The target is a gamma-glutamyl-gamma-aminobutyrate hydrolase family protein from Bacillota.

Target sequence: MKCAGIIGRLEDFEDQKKWFVNASYVKAIEALGWSIYPIVSNTSLIHALTICDCLIIPGGYDVQGYYVQEEKRAECTYYASMMDHFDFIVLDAFVKQKKPILGICRGIQIINLYFHGSLLTHMNEKTHAKNHMHSIYFASGSVLTQLYQTPCIVNSYHHQVIGKLGDDLQSLGYSEEMYVEAIAHKKLPILGVQWHPEKMDDDQILPYFFDILCA

Starting nanobody, numbered sequentially along its chain: QVQLVESGGGSVQAGGSLRLSCVASGDTVRKYAIGWFRQAPGKEREGVAALLPRLGSTYYADSVKGRFTVSLDNAKNTVYLQMNSLKPEDTALYYCAASAVYIGLLGDPEIYDYWGQGTQVTVSA

Co-folded model of the target and the binder:
Amino acid sequence: MKCAGIIGRLEDFEDQKKWFVNASYVKAIEALGWSIYPIVSNTSLIHALTICDCLIIPGGYDVQGYYVQEEKRAECTYYASMMDHFDFIVLDAFVKQKKPILGICRGIQIINLYFHGSLLTHMNEKTHAKNHMHSIYFASGSVLTQLYQTPCIVNSYHHQVIGKLGDDLQSLGYSEEMYVEAIAHKKLPILGVQWHPEKMDDDQILPYFFDILCA
Amino acid sequence: QVQLVESGGGSVQAGGSLRLSCVASGDTVRKYAIGWFRQAPGKEREGVAALLPRLGSTYYADSVKGRFTVSLDNAKNTVYLQMNSLKPEDTALYYCAASAVYIGLLGDPEIYDYWGQGTQVTVSA
Repeated sequence: MKCAGIIGRLEDFEDQKKWFVNASYVKAIEALGWSIYPIVSNTSLIHALTICDCLIIPGGYDVQGYYVQEEKRAECTYYASMMDHFDFIVLDAFVKQKKPILGICRGIQIINLYFHGSLLTHMNEKTHAKNHMHSIYFASGSVLTQLYQTPCIVNSYHHQVIGKLGDDLQSLGYSEEMYVEAIAHKKLPILGVQWHPEKMDDDQILPYFFDILCA
Repeated sequence: QVQLVESGGGSVQAGGSLRLSCVASGDTVRKYAIGWFRQAPGKEREGVAALLPRLGSTYYADSVKGRFTVSLDNAKNTVYLQMNSLKPEDTALYYCAASAVYIGLLGDPEIYDYWGQGTQVTVSA
């Protein structure tokens, strides 16, 4: 049985904290024949390391600190800070097991920071329009050019972009403004994308990750 | 671990053709991304072609597009590089390489873990 670990997200609801996984991930991953295991605690992480074949780091709130530094003010809540720490703990555990990892939206940013890269805040991203579509241009020789024609139109809107790439990471594609939109690790089966493949009807990222990288 | 041995190099006149072979042993070559690289004297190793058997696709550097073709023979566990319309600037030591984790830039030698010893190709004017 193929099982994908997915990091839960934390929010307040009616004076209670709730862990959740967006249904779009569940629908997209199960359509590929994979089961999902939510990771919401150190105990669930320990179990996930024994039963999960790969890790999904889903989208979420902006990574705290980088947004604050550029704006000199925090837009992030306490939950965003807690989520940063937990994402790094889970990521580190799966990296050490050398299991396939896919970072989506916030997930690409977490991977880049884990490998000692940096982020730029929304001052380099001028639009506040939600659900913006834009073009991605894949690097020559990128494995992603085998999946898509370039330019590829994607459903991307984000306040933070990758600044310096982390150690042993390479860019697979860029926006028109030359911001990094996709990354891969040179030695480990780690892929990151800045857009939301789980919300796209014509997505090729999730099939590639699950059918090829995790096979 | 997979082991790779190149053969088929030699001397040829400009405009000629050669076919290089990369024979794999110790594992099934189909499991890997296979890259062809070349290194001329005093220059850095550069990627010229790649084959991704599990995706059924190929990559070619701009300098060789339309002239070089990569292919796989599963029964012989062998990857071929057919080189046509050879030019003097194609003179180099040619290597095949394999990567078990084939995400990233297919022309980057750093993503490949297993390498052959190389076979010399010399193209005279």

All structures and binding effects described here are inferred by computation rather than measured.

## Round 1: R54N

The replacement R54N, in the binder's CDR2, is predicted to weaken binding greatly. R54 hydrogen-bonds to the backbone of target I212, which the shorter asparagine may be unable to reach. The variant cannot be placed reliably on the target, so this explanation is tentative. The starting design remains the current lead.

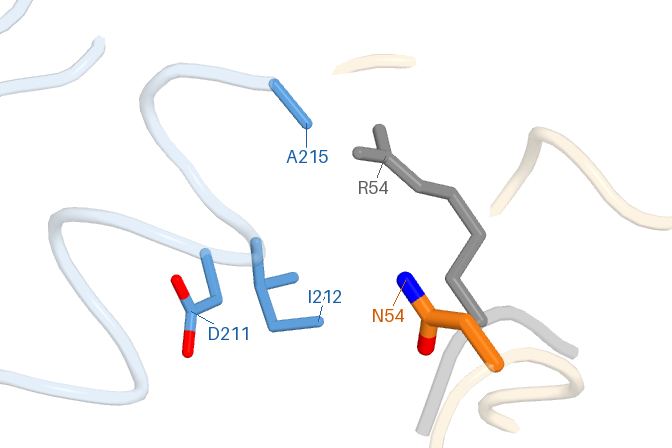
R54N near target D211, I212 and A215, with the old side chain gray, the new one orange and target residues blue. Dashes in these pictures mark polar contacts in a single prediction; some don't hold up in repeat predictions, and the text doesn't count them.

## Round 2: Y102P

In CDR3, Y102P is predicted to strengthen binding and is carried forward. Proline gives up the tyrosine's packing against target I212 but keeps the backbone hydrogen bond to target Y208, while binder L105 gains contact with target L172. The ring may hold the loop in a shape suited to the site.

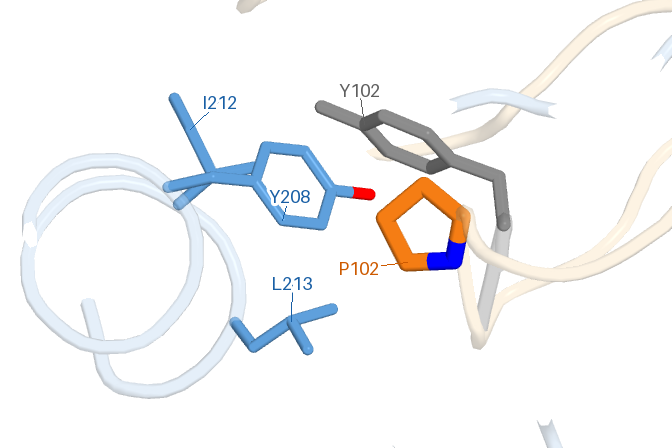
Y102P beside target Y208, I212 and L213.

## Round 3: L55M

Predicted binding is essentially unchanged by L55M in CDR2. Both side chains lie against target L147, Y208 and I212, suggesting that this hydrophobic patch accepts either. The current lead keeps leucine.

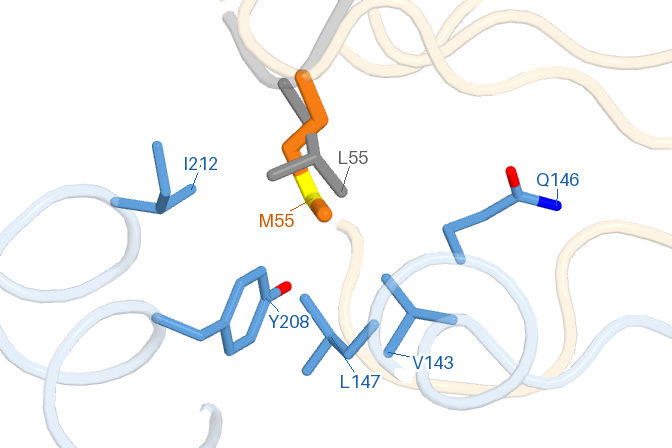
L55M with target L147, Y208 and I212.

## Round 4: I103D

I103D, in CDR3, is predicted to weaken binding and is set aside. Isoleucine touches target A184, I190 and L213. Aspartate loses the I190 contact, and binder L105 parts from target L172. Burying a carboxylate among nonpolar residues probably costs more than it returns.

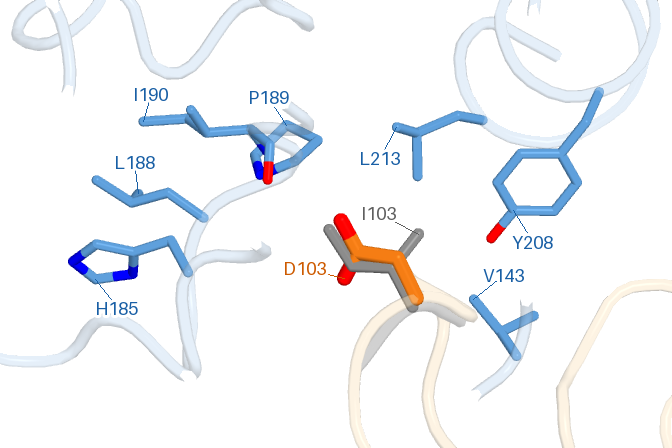
I103D near target P189, I190 and L213.

## Round 5: S57Y

With S57Y in CDR2, predicted binding stays about level, and serine is retained. Tyrosine preserves contact with target Q146, hydrogen-bonds to its backbone and reaches target L147. Losses elsewhere may offset these gains: binder L55 leaves target L147, and binder G104 loses its backbone hydrogen bond with target V143.

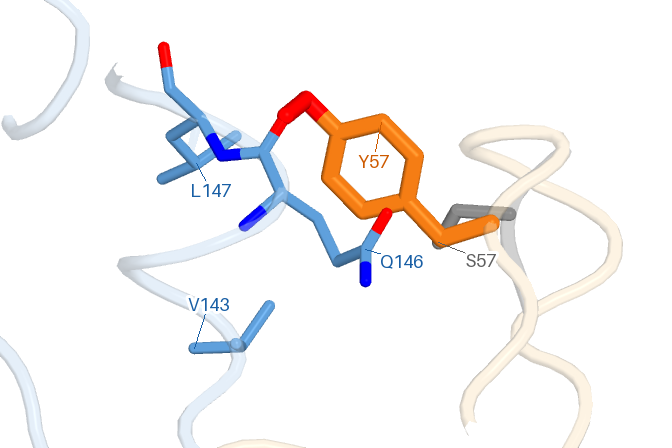
S57Y alongside target V143, Q146 and L147.

## Round 6: S99R

The CDR3 replacement S99R is predicted to strengthen binding and enters the current lead. Serine has no lasting contact with the target, whereas arginine hydrogen-bonds to the backbone of target K186 and rests against K187. Its reach appears to outweigh any cost of bringing positive charge near two lysines.

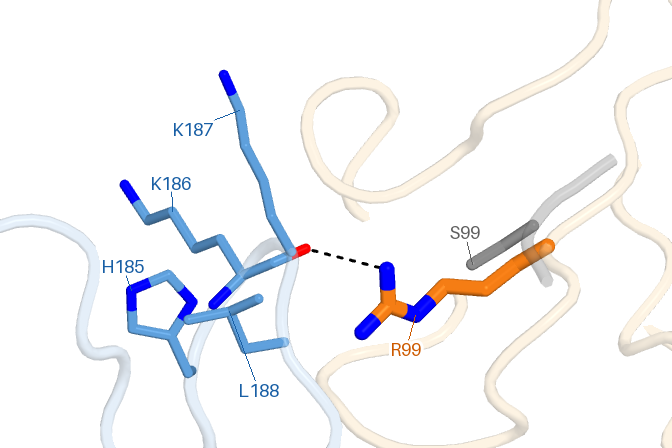
S99R by the target segment from H185 to L188.

## Round 7: D108G

D108G, in CDR3, is predicted to weaken binding sharply, so aspartate stays. Glycine forfeits the hydrogen bond to target Q170. Binder E110 bonds to that glutamine instead but loses its salt bridge with target K186. D108 may therefore organize a small polar network, and glycine could also loosen the loop.

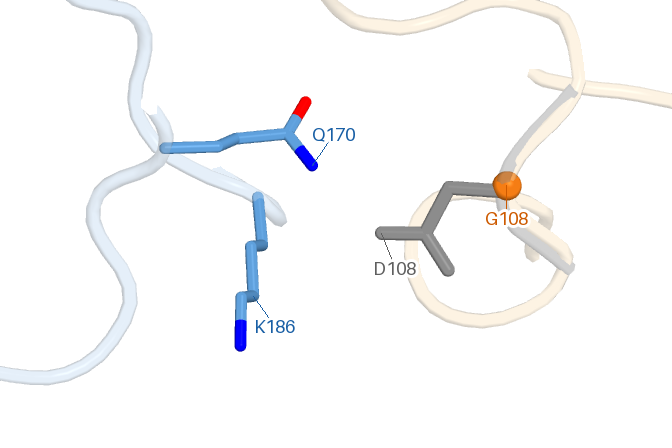
D108G with target Q170 and K186.

## Round 8: G104F

Introducing G104F into CDR3 is predicted to weaken binding severely, and it is rejected. Glycine forms a backbone-to-backbone hydrogen bond with target V143, while phenylalanine only grazes target G141, Q170 and L172. Binder L105 also loses its bond to target Q170, and binder L55 its packing against target Y208 and I212. The loop probably sits too close to the target to accommodate a ring.

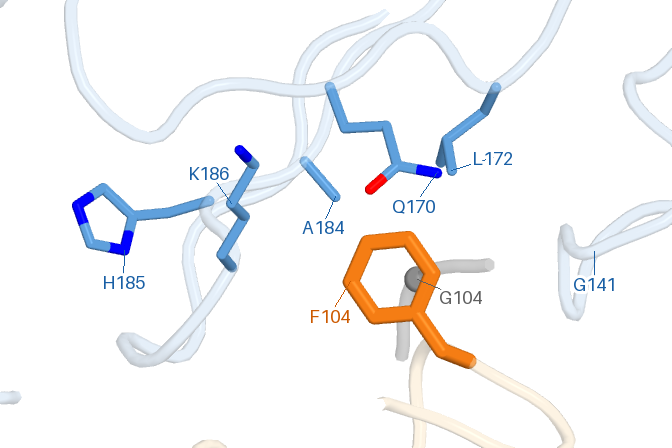
G104F near target G141, Q170 and L172.

## Round 9: R99K

R99K makes little difference to predicted binding, and the current lead retains arginine. Lysine keeps the hydrogen bond to the backbone of target K186 but loses contact with K187. A long hydrogen-bond donor seems sufficient at this CDR3 position.

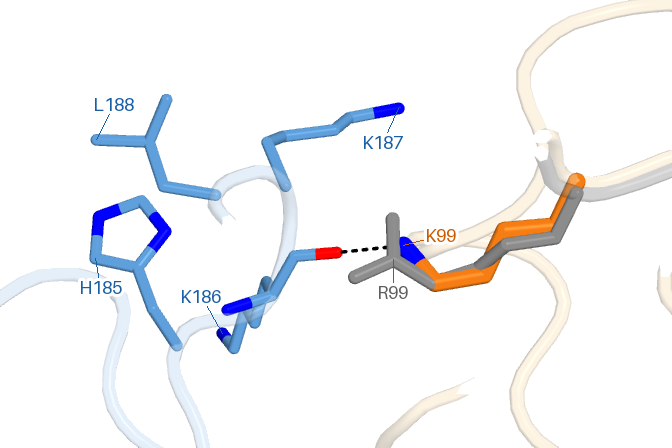
R99K beside target K186 and K187.

## Round 10: I103L

Binding is predicted to strengthen with I103L, which is adopted. In the current lead, this CDR3 isoleucine meets target A184, L191 and L213. Leucine keeps these and adds target P189 and Y208, although binder L55 loses target L147. Moving the branch point away from the backbone seems to fit the hydrophobic pocket better.

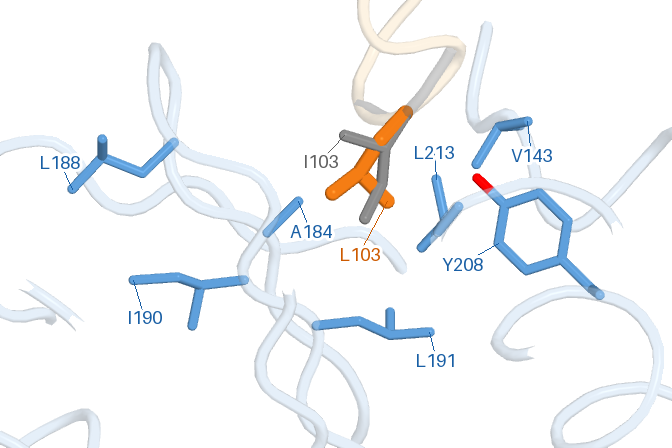
I103L among target A184, L191, Y208 and L213.

## Round 11: L55A

Shortening a CDR2 side chain with L55A leaves predicted binding much the same, and the replacement is not kept. Alanine still touches target Y208 but not I212, and losses elsewhere include the hydrogen bond from binder S57 to target Q146. Together with L55M, this suggests that side-chain size matters little here.

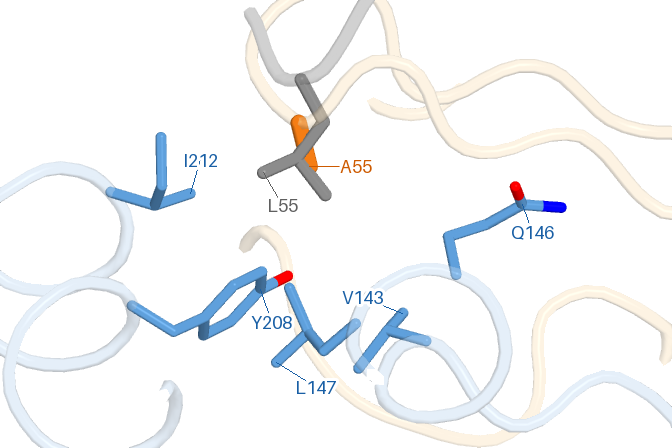
L55A near target Q146, Y208 and I212.

## Round 12: L103P

L103P is predicted to weaken binding greatly, so leucine remains. Its packing in the pocket gives way to a glancing contact with target V143, and binder P102 and L105 lose their backbone hydrogen bonds to target Y208 and Q170, respectively. A second consecutive proline probably distorts CDR3 as well as leaving the pocket unfilled.

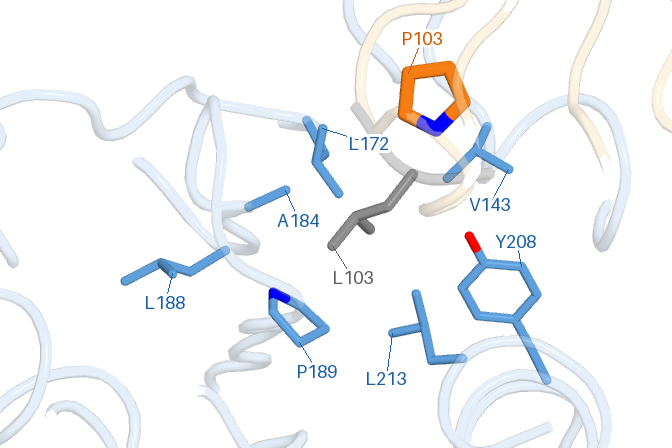
L103P with target V143, A184, Y208 and L213.

## Round 13: T58H

No appreciable change in binding is predicted for T58H in CDR2, and the current lead stands. Both residues hydrogen-bond to target Q146 through their own backbone, which may explain why the larger side chain is tolerated.

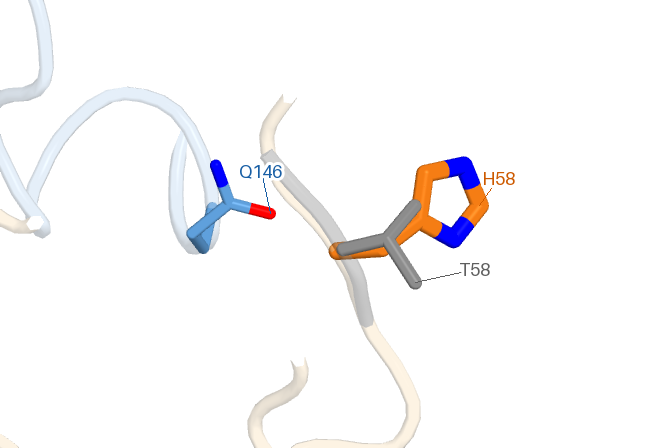
T58H next to target Q146.

## Round 14: R99S

The reversion R99S is predicted to weaken binding substantially and is discarded. Serine loses both the hydrogen bond to the backbone of target K186 and the contact with K187, while binder P102 separates from target I212. This supports the inference that the position needs a long donor.

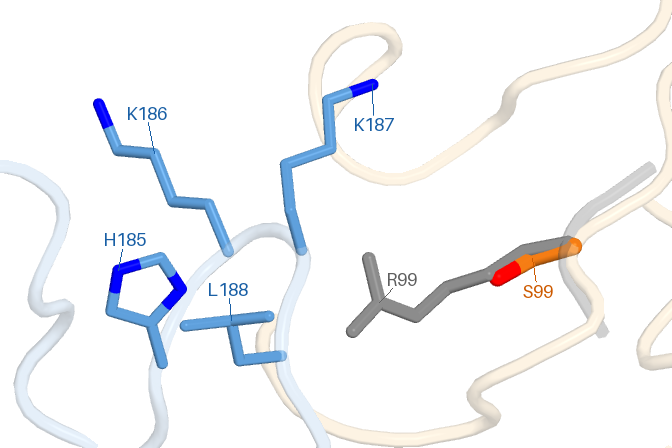
R99S alongside target K186 and K187.

## Round 15: Y59T

In CDR2, Y59T is predicted to weaken binding, and tyrosine is kept. Y59 lies against target G141, whereas threonine touches target Q146, and binder T58 loses its bond to that glutamine. A flat ring plausibly covers the exposed backbone at a glycine better than a short, branched side chain does.

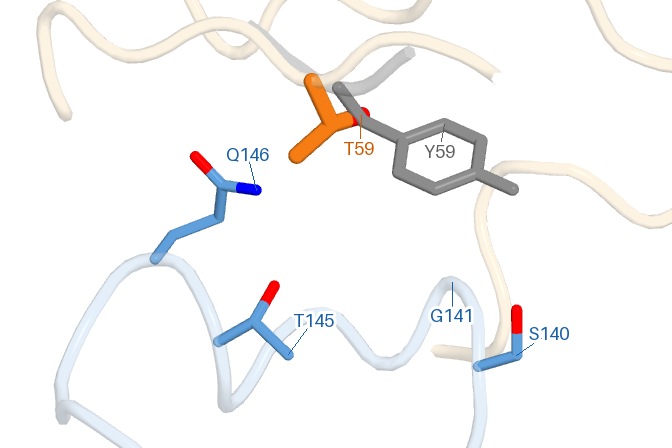
Y59T near target G141 and Q146.

## Round 16: T58S

T58S is predicted to strengthen binding and joins the current lead. The backbone hydrogen bond to target Q146 gives way to a faint contact, while binder L52 now packs against that glutamine. Removing a methyl group may let CDR2 settle differently, but the contacts do not clearly explain the gain.

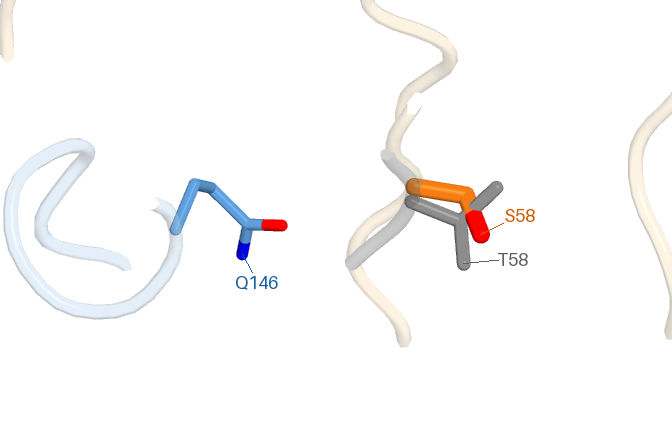
T58S beside target Q146.

## Round 17: L103R

The replacement L103R is predicted to weaken binding and is not adopted. Arginine hydrogen-bonds to the backbones of target H185, K187 and L188 but keeps only L213 among leucine's partners, and binder R99 loses its bond to target K186. The new polar contacts apparently fail to compensate for the lost hydrophobic packing.

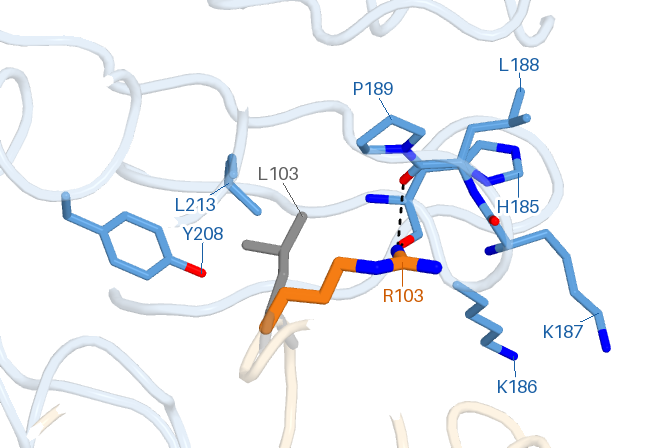
L103R among target H185, K187, L188 and L213.

## The resulting design

The best design overall combines T58S, S99R, Y102P and I103L, which together are predicted to strengthen binding greatly over the starting nanobody. Its interface is modelled with confidence.

Final sequence: QVQLVESGGGSVQAGGSLRLSCVASGDTVRKYAIGWFRQAPGKEREGVAALLPRLGSSYYADSVKGRFTVSLDNAKNTVYLQMNSLKPEDTALYYCAARAVPLGLLGDPEIYDYWGQGTQVTVSA

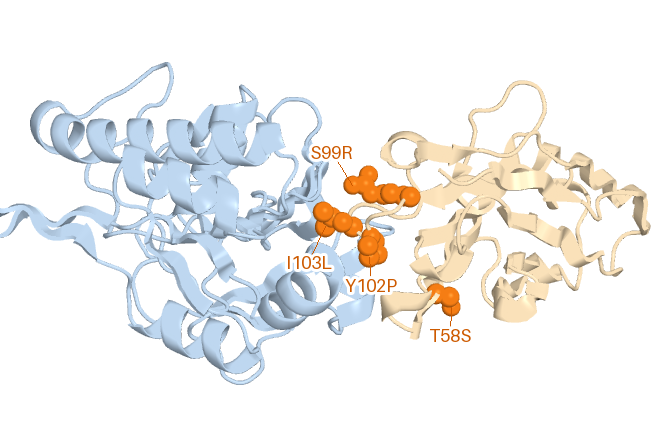
The final complex, with the target pale blue, the binder pale orange and side chains that differ from the start as orange spheres.

The predictions favor an interface carried mainly by CDR3. Binder position 103 prefers a branched hydrophobic side chain, with leucine the best of those tried against target A184, P189, L191, Y208 and L213. It is flanked by proline at 102 and glycine at 104, both hydrogen-bonding through their backbones. Position 99 favors a long donor, arginine or lysine, that reaches the backbone of target K186, and position 108 favors aspartate facing target Q170.

In CDR2, the predictions support keeping R54 and Y59 and using serine at 58, while 55 and 57 tolerate the alternatives tried. They disfavor charge or proline at 103, bulk at 104, and the shortening replacements R54N, Y59T, R99S and D108G.